Tuning a minibinder against a Campylobacter Mur ligase

The starting design is a 93-residue helical minibinder that lays its first two helices, and the loop between them, against a Mur ligase family protein from Campylobacter. All structures and effects described here come from computation, and none was measured in an experiment.

The target, possibly a single domain of the protein: MNFKQTLAKKEMFYKKISRFFMFAMYEKYKNVFCKTKNIQIIGTNGKGSTGRFLAMLLKQEGFLVGHYTSPHIFKFNERFWLNGTIVDDESLEQAHKILEDKMKQDLSRLSYFEYATFLALVLFEKCDYIVFEAGVGGEYDATSVFDKEFTIFTNIGFDHQELLGKTLKNIARTKLKAMKDKAIISSSQDLIVLNLAKHMALLKNSKLTIASFFQD

The starting binder: MLSIEAAKRFLKLVRDEIDNFGEEIEIFYDIDEEDVKEFFKEIKEELKEAYEIVKEADSEELKELIEDLQDEVDEKSEKYLKKWRKLQAEKNQ

The two are predicted to dock like this:
Amino acid sequence: MNFKQTLAKKEMFYKKISRFFMFAMYEKYKNVFCKTKNIQIIGTNGKGSTGRFLAMLLKQEGFLVGHYTSPHIFKFNERFWLNGTIVDDESLEQAHKILEDKMKQDLSRLSYFEYATFLALVLFEKCDYIVFEAGVGGEYDATSVFDKEFTIFTNIGFDHQELLGKTLKNIARTKLKAMKDKAIISSSQDLIVLNLAKHMALLKNSKLTIASFFQD
Amino acid sequence: MLSIEAAKRFLKLVRDEIDNFGEEIEIFYDIDEEDVKEFFKEIKEELKEAYEIVKEADSEELKELIEDLQDEVDEKSEKYLKKWRKLQAEKNQ
Repeated sequence: MNFKQTLAKKEMFYKKISRFFMFAMYEKYKNVFCKTKNIQIIGTNGKGSTGRFLAMLLKQEGFLVGHYTSPHIFKFNERFWLNGTIVDDESLEQAHKILEDKMKQDLSRLSYFEYATFLALVLFEKCDYIVFEAGVGGEYDATSVFDKEFTIFTNIGFDHQELLGKTLKNIARTKLKAMKDKAIISSSQDLIVLNLAKHMALLKNSKLTIASFFQD
Repeated sequence: MLSIEAAKRFLKLVRDEIDNFGEEIEIFYDIDEEDVKEFFKEIKEELKEAYEIVKEADSEELKELIEDLQDEVDEKSEKYLKKWRKLQAEKNQ
């Protein structure tokens, strides 16, 4: 099956995302792919603009940079920005063939979001840095398994796609779980979120920096 | 397909999340009872899914690892709900 047929099948046949399954698949295949320095962007608002700004700064400093985004507006290719350009269909087909060769029957077991995440690993294999966005229909959970240099938290708030009955604290707790040893959080937050972030940093022994982002 | 090391790293992540939530209950008094119940409900559901995955792999060691954490979660959910109720009763005096 080619890339387009595989993508269409994964969209048609929903598989429940499991953090445990994604940990298992990532551990099995992480040494097959090149190691990169990974930066995770997490939040409700401003992930795309913050992540792209960071990716452009890193590119300007002379690094090869991949930016994995979600959701796309017009086409799936938009999820993969490689050093200044959105990847083309030929690049996606080649990455799909590499995954097919390396993963064989495990490829069919990946959900739509897990498949997109593994495509990013192949497409960005030569990058010095990969900037990962979290939070497209469970894709947050899929990207949280990766070893990260640090995490960046954009504005955390309510999303119309969040479940009814969730509190801001529960939303923030879920997102802040991704905090690593080093983290940056936007100063544009509800005080409840900032206080929870400081608490999480103390419990995790993380260095948390509160910063004003250009696009907050 | 499943490695014991991958399973142990996942289970450590879950334990860390529970410990962080337990500290939050002690520090932040504006958590309601439904927040406590929902936190543990979500973890229990995730561990049930993990158990079904390791059952397919037919690994007794993996099953025991997940079962041990499931028992720990049941214990801690009752412990933290009781602690939360005690803290609320003290604030109302």

At one end of the interface, binder F10, L13, A50, I53 and V54 gather around an aromatic patch made of target F20, F21 and F23. At the other, binder I27 and F28 rest on target H199. Salt bridges run alongside: binder R9 pairs with target E27, binder E17 and E46 with target R19, binder E24 with target R173, and binder D30 with target K169. Each candidate adds mutations to the incumbent, the best binder so far.

The first candidate, R9→H/E24→K/E49→R, underperforms the starting design in silico. The model cannot place it reliably, so only the old contacts offer clues. The mutated residues formed salt bridges with target E27, R173 and K16. Histidine is mostly uncharged, and the other two mutations put positive charges where positive partners wait.

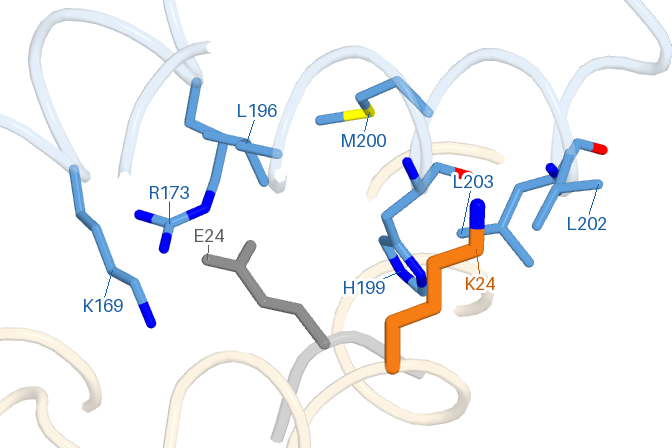
E24→K laid onto the earlier pose near target K169, R173 and H199, with the old side chain gray, the new one orange and target residues blue. Throughout, dashed lines are the polar contacts of just the one model drawn; only those that persist from model to model count as bonds in the text.

E17→V/I31→F/E46→R is predicted to diminish binding sharply. No dependable binding mode emerges. Both glutamates paired with target R19, which would now face a valine and another arginine, a plausible source of trouble. Binder I31 only grazed target R173.

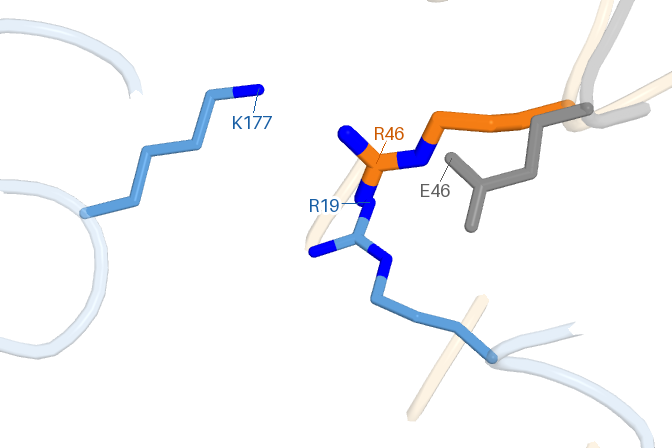
E46→R laid onto the earlier pose, beside target R19 and K177.

A7→G/E46→Q outperforms the starting design in silico and becomes the incumbent. Glycine gives up most of the alanine's contact with target F20. Glutamine exchanges the salt bridge for hydrogen bonds to target R19 and Y140, and also lies against the tyrosine. A neutral amide can both donate and accept hydrogen bonds, which may suit this mixed site, though the two mutations are not tested apart.

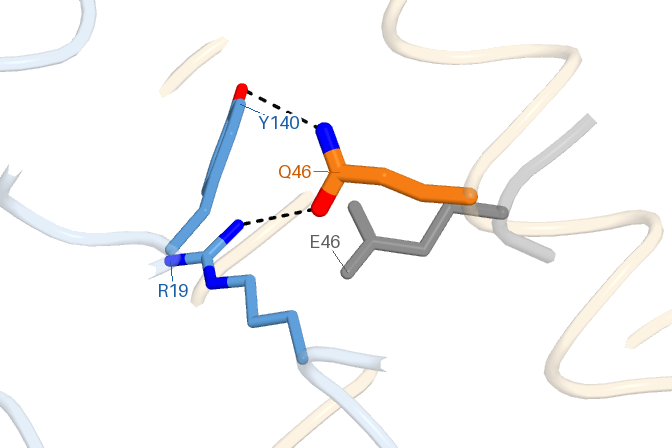
E46→Q with target R19 and Y140.

F21→K/E42→F is less likely to bind than the incumbent, by the model. Binder F21 leaned on target R173, whereas the lysine brings its charge close to target K177. Phenylalanine at 42 finds target R19 and Y140 but gives up a salt bridge to target K166 and a hydrogen bond to target T174. The new packing apparently cannot offset the poorer polar match.

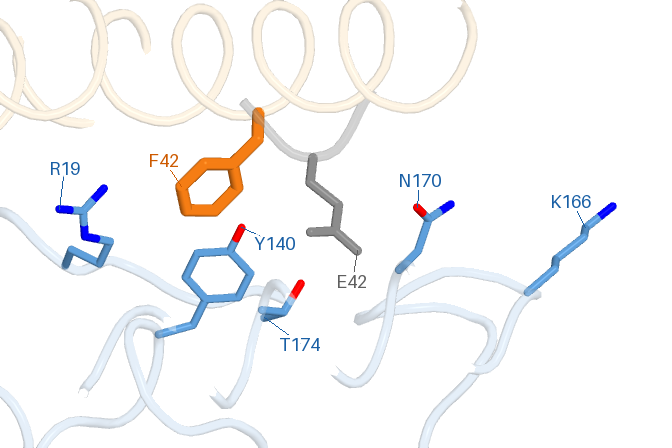
E42→F among target R19, Y140, K166, N170 and T174.

E17→M/E49→V/V54→M is predicted to be severely damaging. The model settles on no convincing complex. In the incumbent, binder E17 bridges target R19 and K177, which an uncharged methionine cannot do. Binder E49 was only marginally in contact, but the longer side chain at 54 could also crowd target F20.

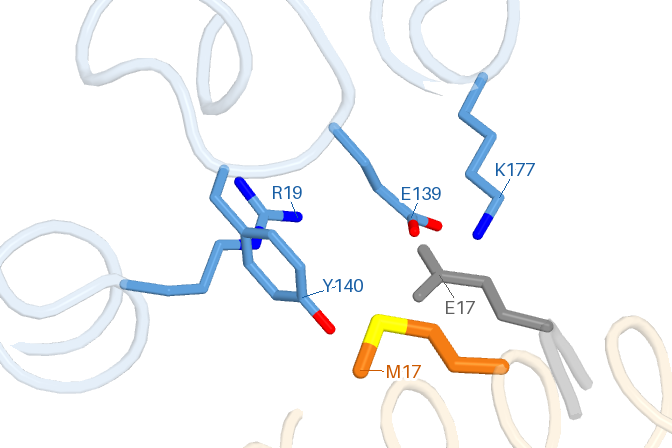
E17→M with target R19, E139, Y140 and K177.

A6→W/E17→V/F28→H underperforms by a wide margin in silico. Its placement is uncertain, and each mutation is a suspect. Tryptophan needs far more room than alanine did against target E27, valine removes the salt bridges at 17, and histidine offers target H199 a smaller, more polar ring.

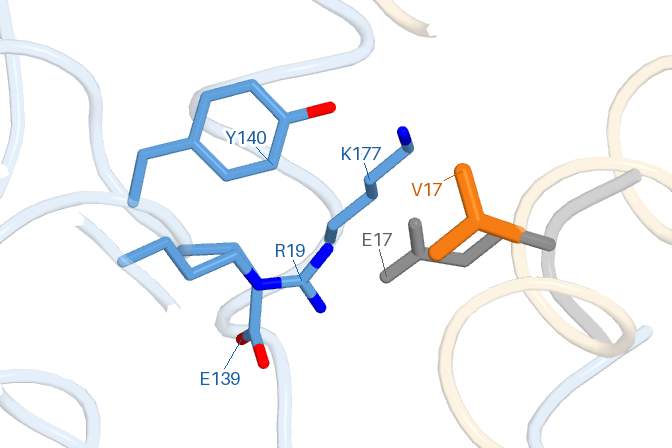
E17→V laid onto the earlier pose, near target R19, E139 and K177.

With E17→L/E23→D/D30→I, the binder is far less likely to bind, by the model. There is no trustworthy structure to inspect. Binder E23 hardly reached target L203, so the likelier costs are the salt bridges from binder E17 to target R19 and K177 and from binder D30 to target K169. Hydrocarbon side chains cannot replace them.

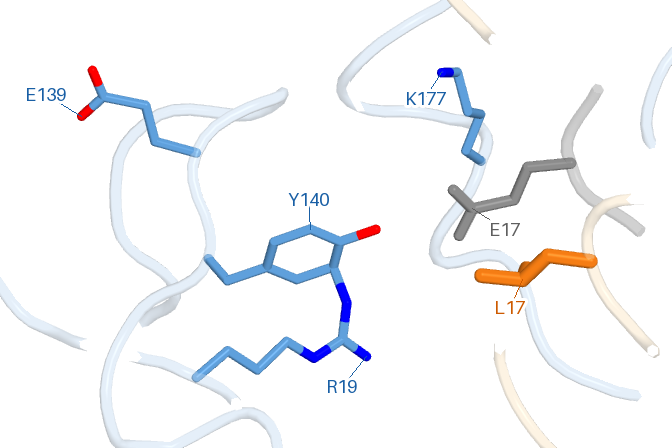
E17→L with target R19, E139, Y140 and K177.

F10→Q/L13→N is predicted to diminish binding greatly. The model loses track of where the binder sits. Binder F10 nestled among target R19, F20 and F23, with binder L13 also covering F23. Amides are poor partners for exposed aromatic rings, so the pair probably dismantles a hydrophobic anchor.

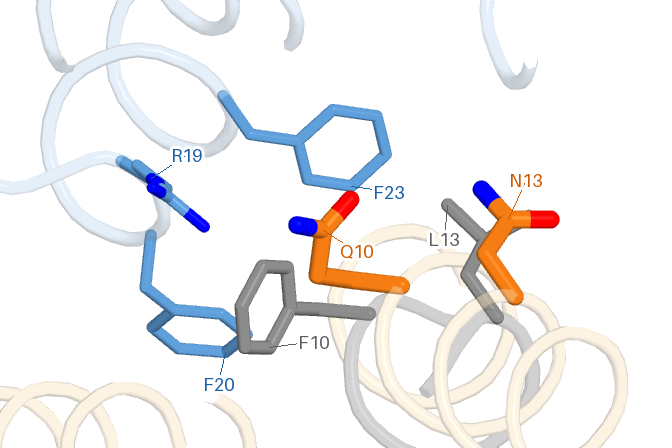
F10→Q/L13→N facing target R19, F20 and F23.

F21→Y/E24→D/A50→M is predicted to be tolerated, scoring about level with the incumbent, which stays. Tyrosine and aspartate both lose contact with target R173 and only brush target K177, while methionine maintains the contact with target F20. New packing from binder I27 and F28 onto target L203 and L196, respectively, may make up for the lost salt bridge.

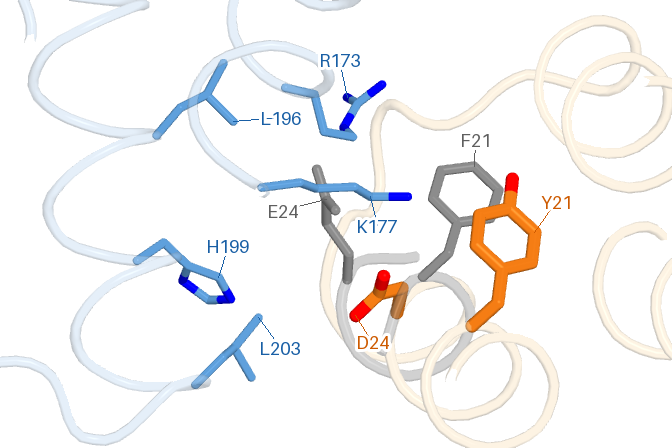
E24→D/F21→Y near target R173, K177, H199 and L203.

N20→L/I43→K/E49→N is predicted to boost binding, and all three mutations are carried forward. Asparagine at 20 touched target L203, and leucine extends that contact to target K204, a sensible match for a leucine and a lysine's hydrocarbon stem. Binder N49 turns a glancing contact into a hydrogen bond with target S18. Binder K43, formerly an isoleucine skimming target Y140, pairs with target E139 but sits near the like charge of target R19. The credit cannot be divided.

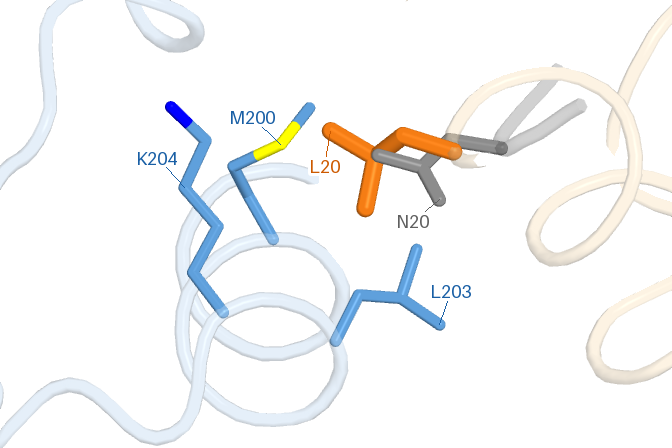
N20→L beside target M200, L203 and K204.

E24→W/D30→K/D35→E heavily underperforms the new incumbent in silico. The model cannot dock it with any certainty. Binder E24 and D35 both paired with target R173, and binder D30 with target K169. Removing one acid, reversing another and lengthening the third probably upsets the match to this basic surface.

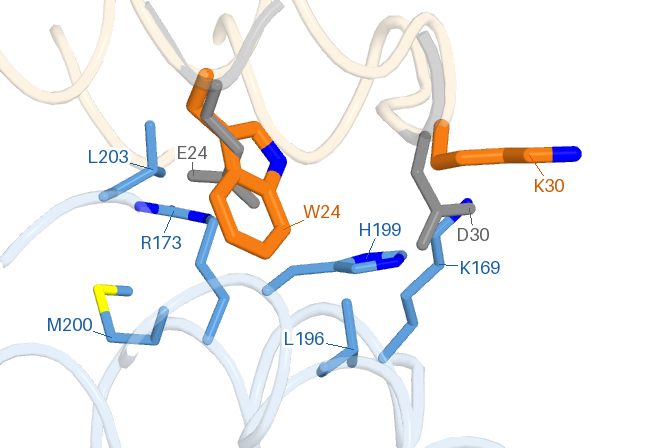
E24→W/D30→K with target K169, R173, H199 and L203.

R9→Y/L20→V is predicted to be very damaging. Tyrosine still touches target F23 but cannot keep the arginine's salt bridge to target E27. The shorter valine holds on to target L203 and falls short of K204. The bridge from binder D30 to target K169 also disappears, so the cost may spread beyond the mutated sites.

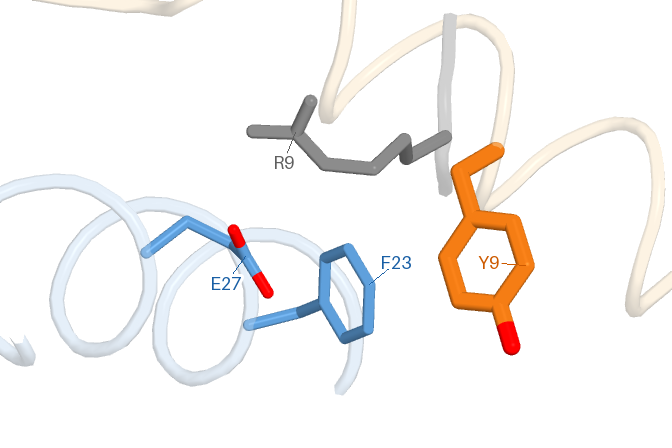
R9→Y with target F23 and E27.

The model rates E17→D/L20→Q much less likely to bind. Aspartate keeps the charge but pairs with target K177 instead of R19, and binder Q46 loses its hydrogen bond to that arginine too. Glutamine at 20 retains target L203 but not K204. Side-chain length may therefore matter at 17, although the loss of leucine could be responsible instead.

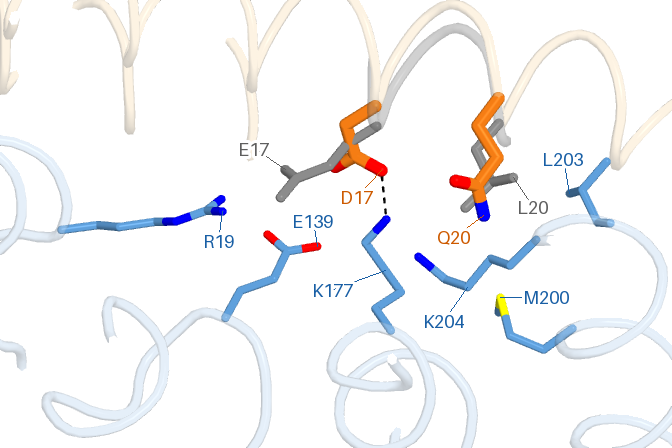
E17→D/L20→Q with target R19, E139, K177, L203 and K204.

E17→V/D30→I/Q46→V falls far below the incumbent in silico. Its position on the target is unresolved. The branched hydrocarbons replace residues that made salt bridges or hydrogen bonds with target R19, K169 and Y140, presumably leaving those polar groups without partners.

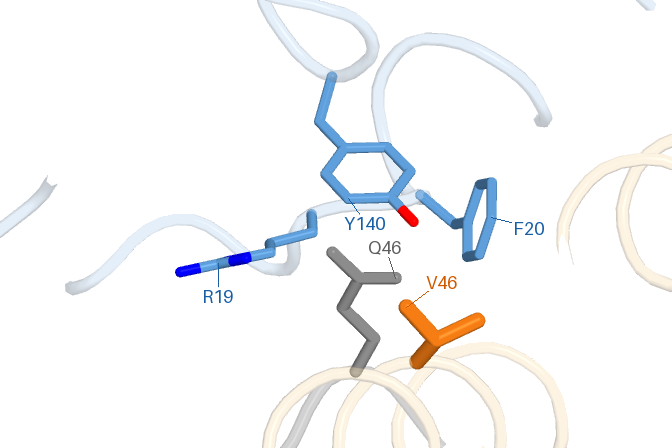
Q46→V near target R19, F20 and Y140.

V14→A/N49→Q/A50→E is predicted to diminish binding steeply. Alanine at 14 loses a faint contact with target R19, and the longer amide at 49 misses the hydrogen bond to target S18. Glutamate at 50 abandons target F20 and scarcely reaches R19. Since methionine there was tolerated in an earlier combination, charge seems a likelier problem than size.

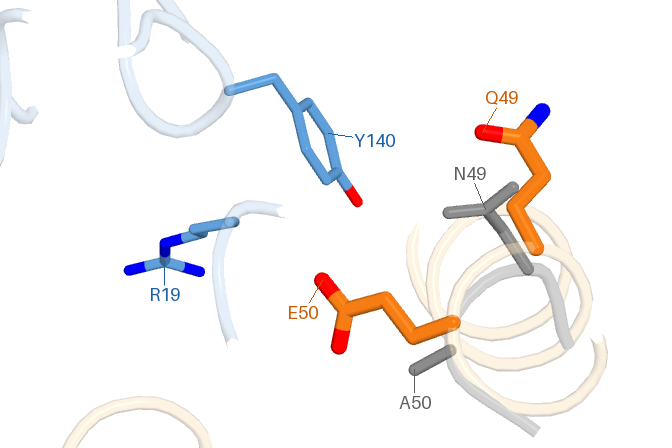
A50→E/N49→Q near target R19 and Y140, with the old binder laid onto the new pose.

S3→D/R9→K/F21→Y is predicted to be advantageous and takes over as the incumbent. The mutated sites do little to explain why. Position 3 makes no lasting contact either way, lysine repeats the arginine's contacts with target F23 and E27, and tyrosine leaves target R173 to graze K177. Nearby, binder E24 switches from target R173 to K177, and binder F28 moves from target L202 and L203 onto L196 and M200, which may be a better seat.

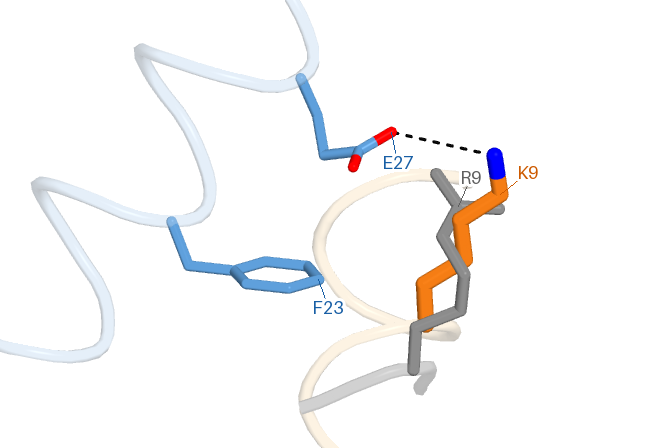
R9→K with target F23 and E27.

L13→F/E24→D leaves predicted binding essentially unchanged, and the incumbent stays. Phenylalanine keeps target F23 and adds V145, while aspartate trades target K177 and L203 for a salt bridge with R173. Each retains the character of the residue it replaces, which may be why the exchange comes out even.

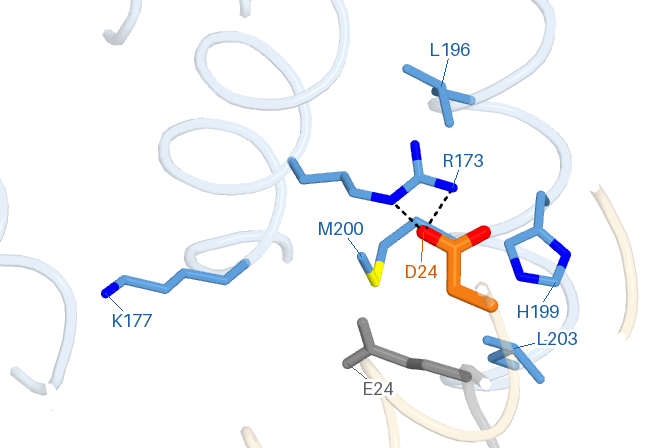
L13→F/E24→D is drawn at E24→D only, with target R173, K177, H199 and L203.

K9→A/L13→I/F28→V underperforms the incumbent in silico. Alanine and isoleucine both still touch target F23, but the salt bridge to target E27 is gone. Binder F28 spanned target R173, L196, H199 and M200, whereas valine reaches only H199. The lost charge pair and the smaller footprint could both contribute.

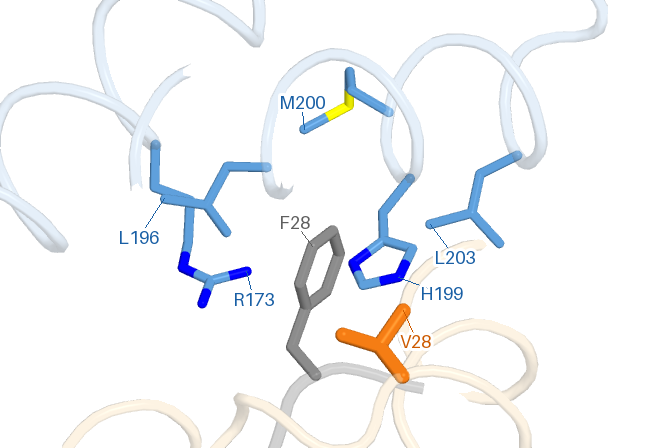
F28→V with target R173, L196, H199, M200 and L203.

The best design overall thus carries S3→D/A7→G/R9→K/N20→L/F21→Y/I43→K/E46→Q/E49→N. It far outperforms the start in silico, and its interface is modelled with confidence.

Its sequence: MLDIEAGKKFLKLVRDEIDLYGEEIEIFYDIDEEDVKEFFKEKKEQLKNAYEIVKEADSEELKELIEDLQDEVDEKSEKYLKKWRKLQAEKNQ

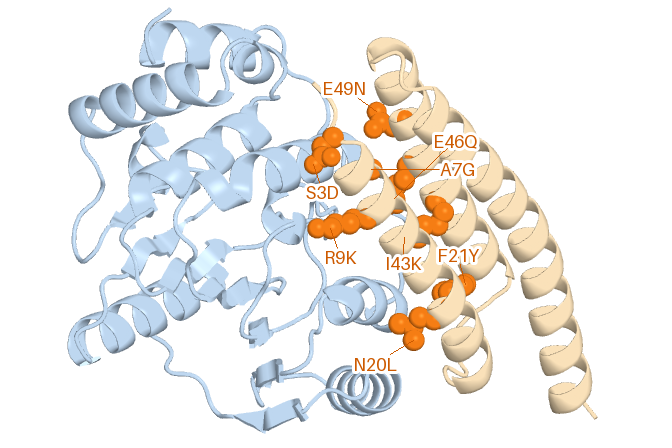
The whole final complex, with the target pale blue, the binder pale orange and side chains that differ from the start as orange spheres.

The predictions favor a binder with two hydrophobic anchors, with the caution that mutations always came in groups. Over target F20, F21 and F23, they favor binder F10, leucine or phenylalanine at 13, and nonpolar residues at 50, 53 and 54. Along the target helix running from L196 to K204, they favor leucine at binder position 20 and phenylalanine at 28.

Around those anchors, the model prefers partners for a largely basic surface. Target R19 is best served by binder E17 and Q46, and every candidate that replaced E17 fared far worse. Acids at binder positions 24, 30 and 35 suit the region of target K169, R173 and K177, with either glutamate or aspartate accepted at 24. Lysine or arginine at binder position 9 meets target E27, and asparagine at 49 fits target S18. The predictions argue against making the anchors polar, shrinking binder L20 or F28, and replacing the acids that face the basic patch with greasy or positive side chains.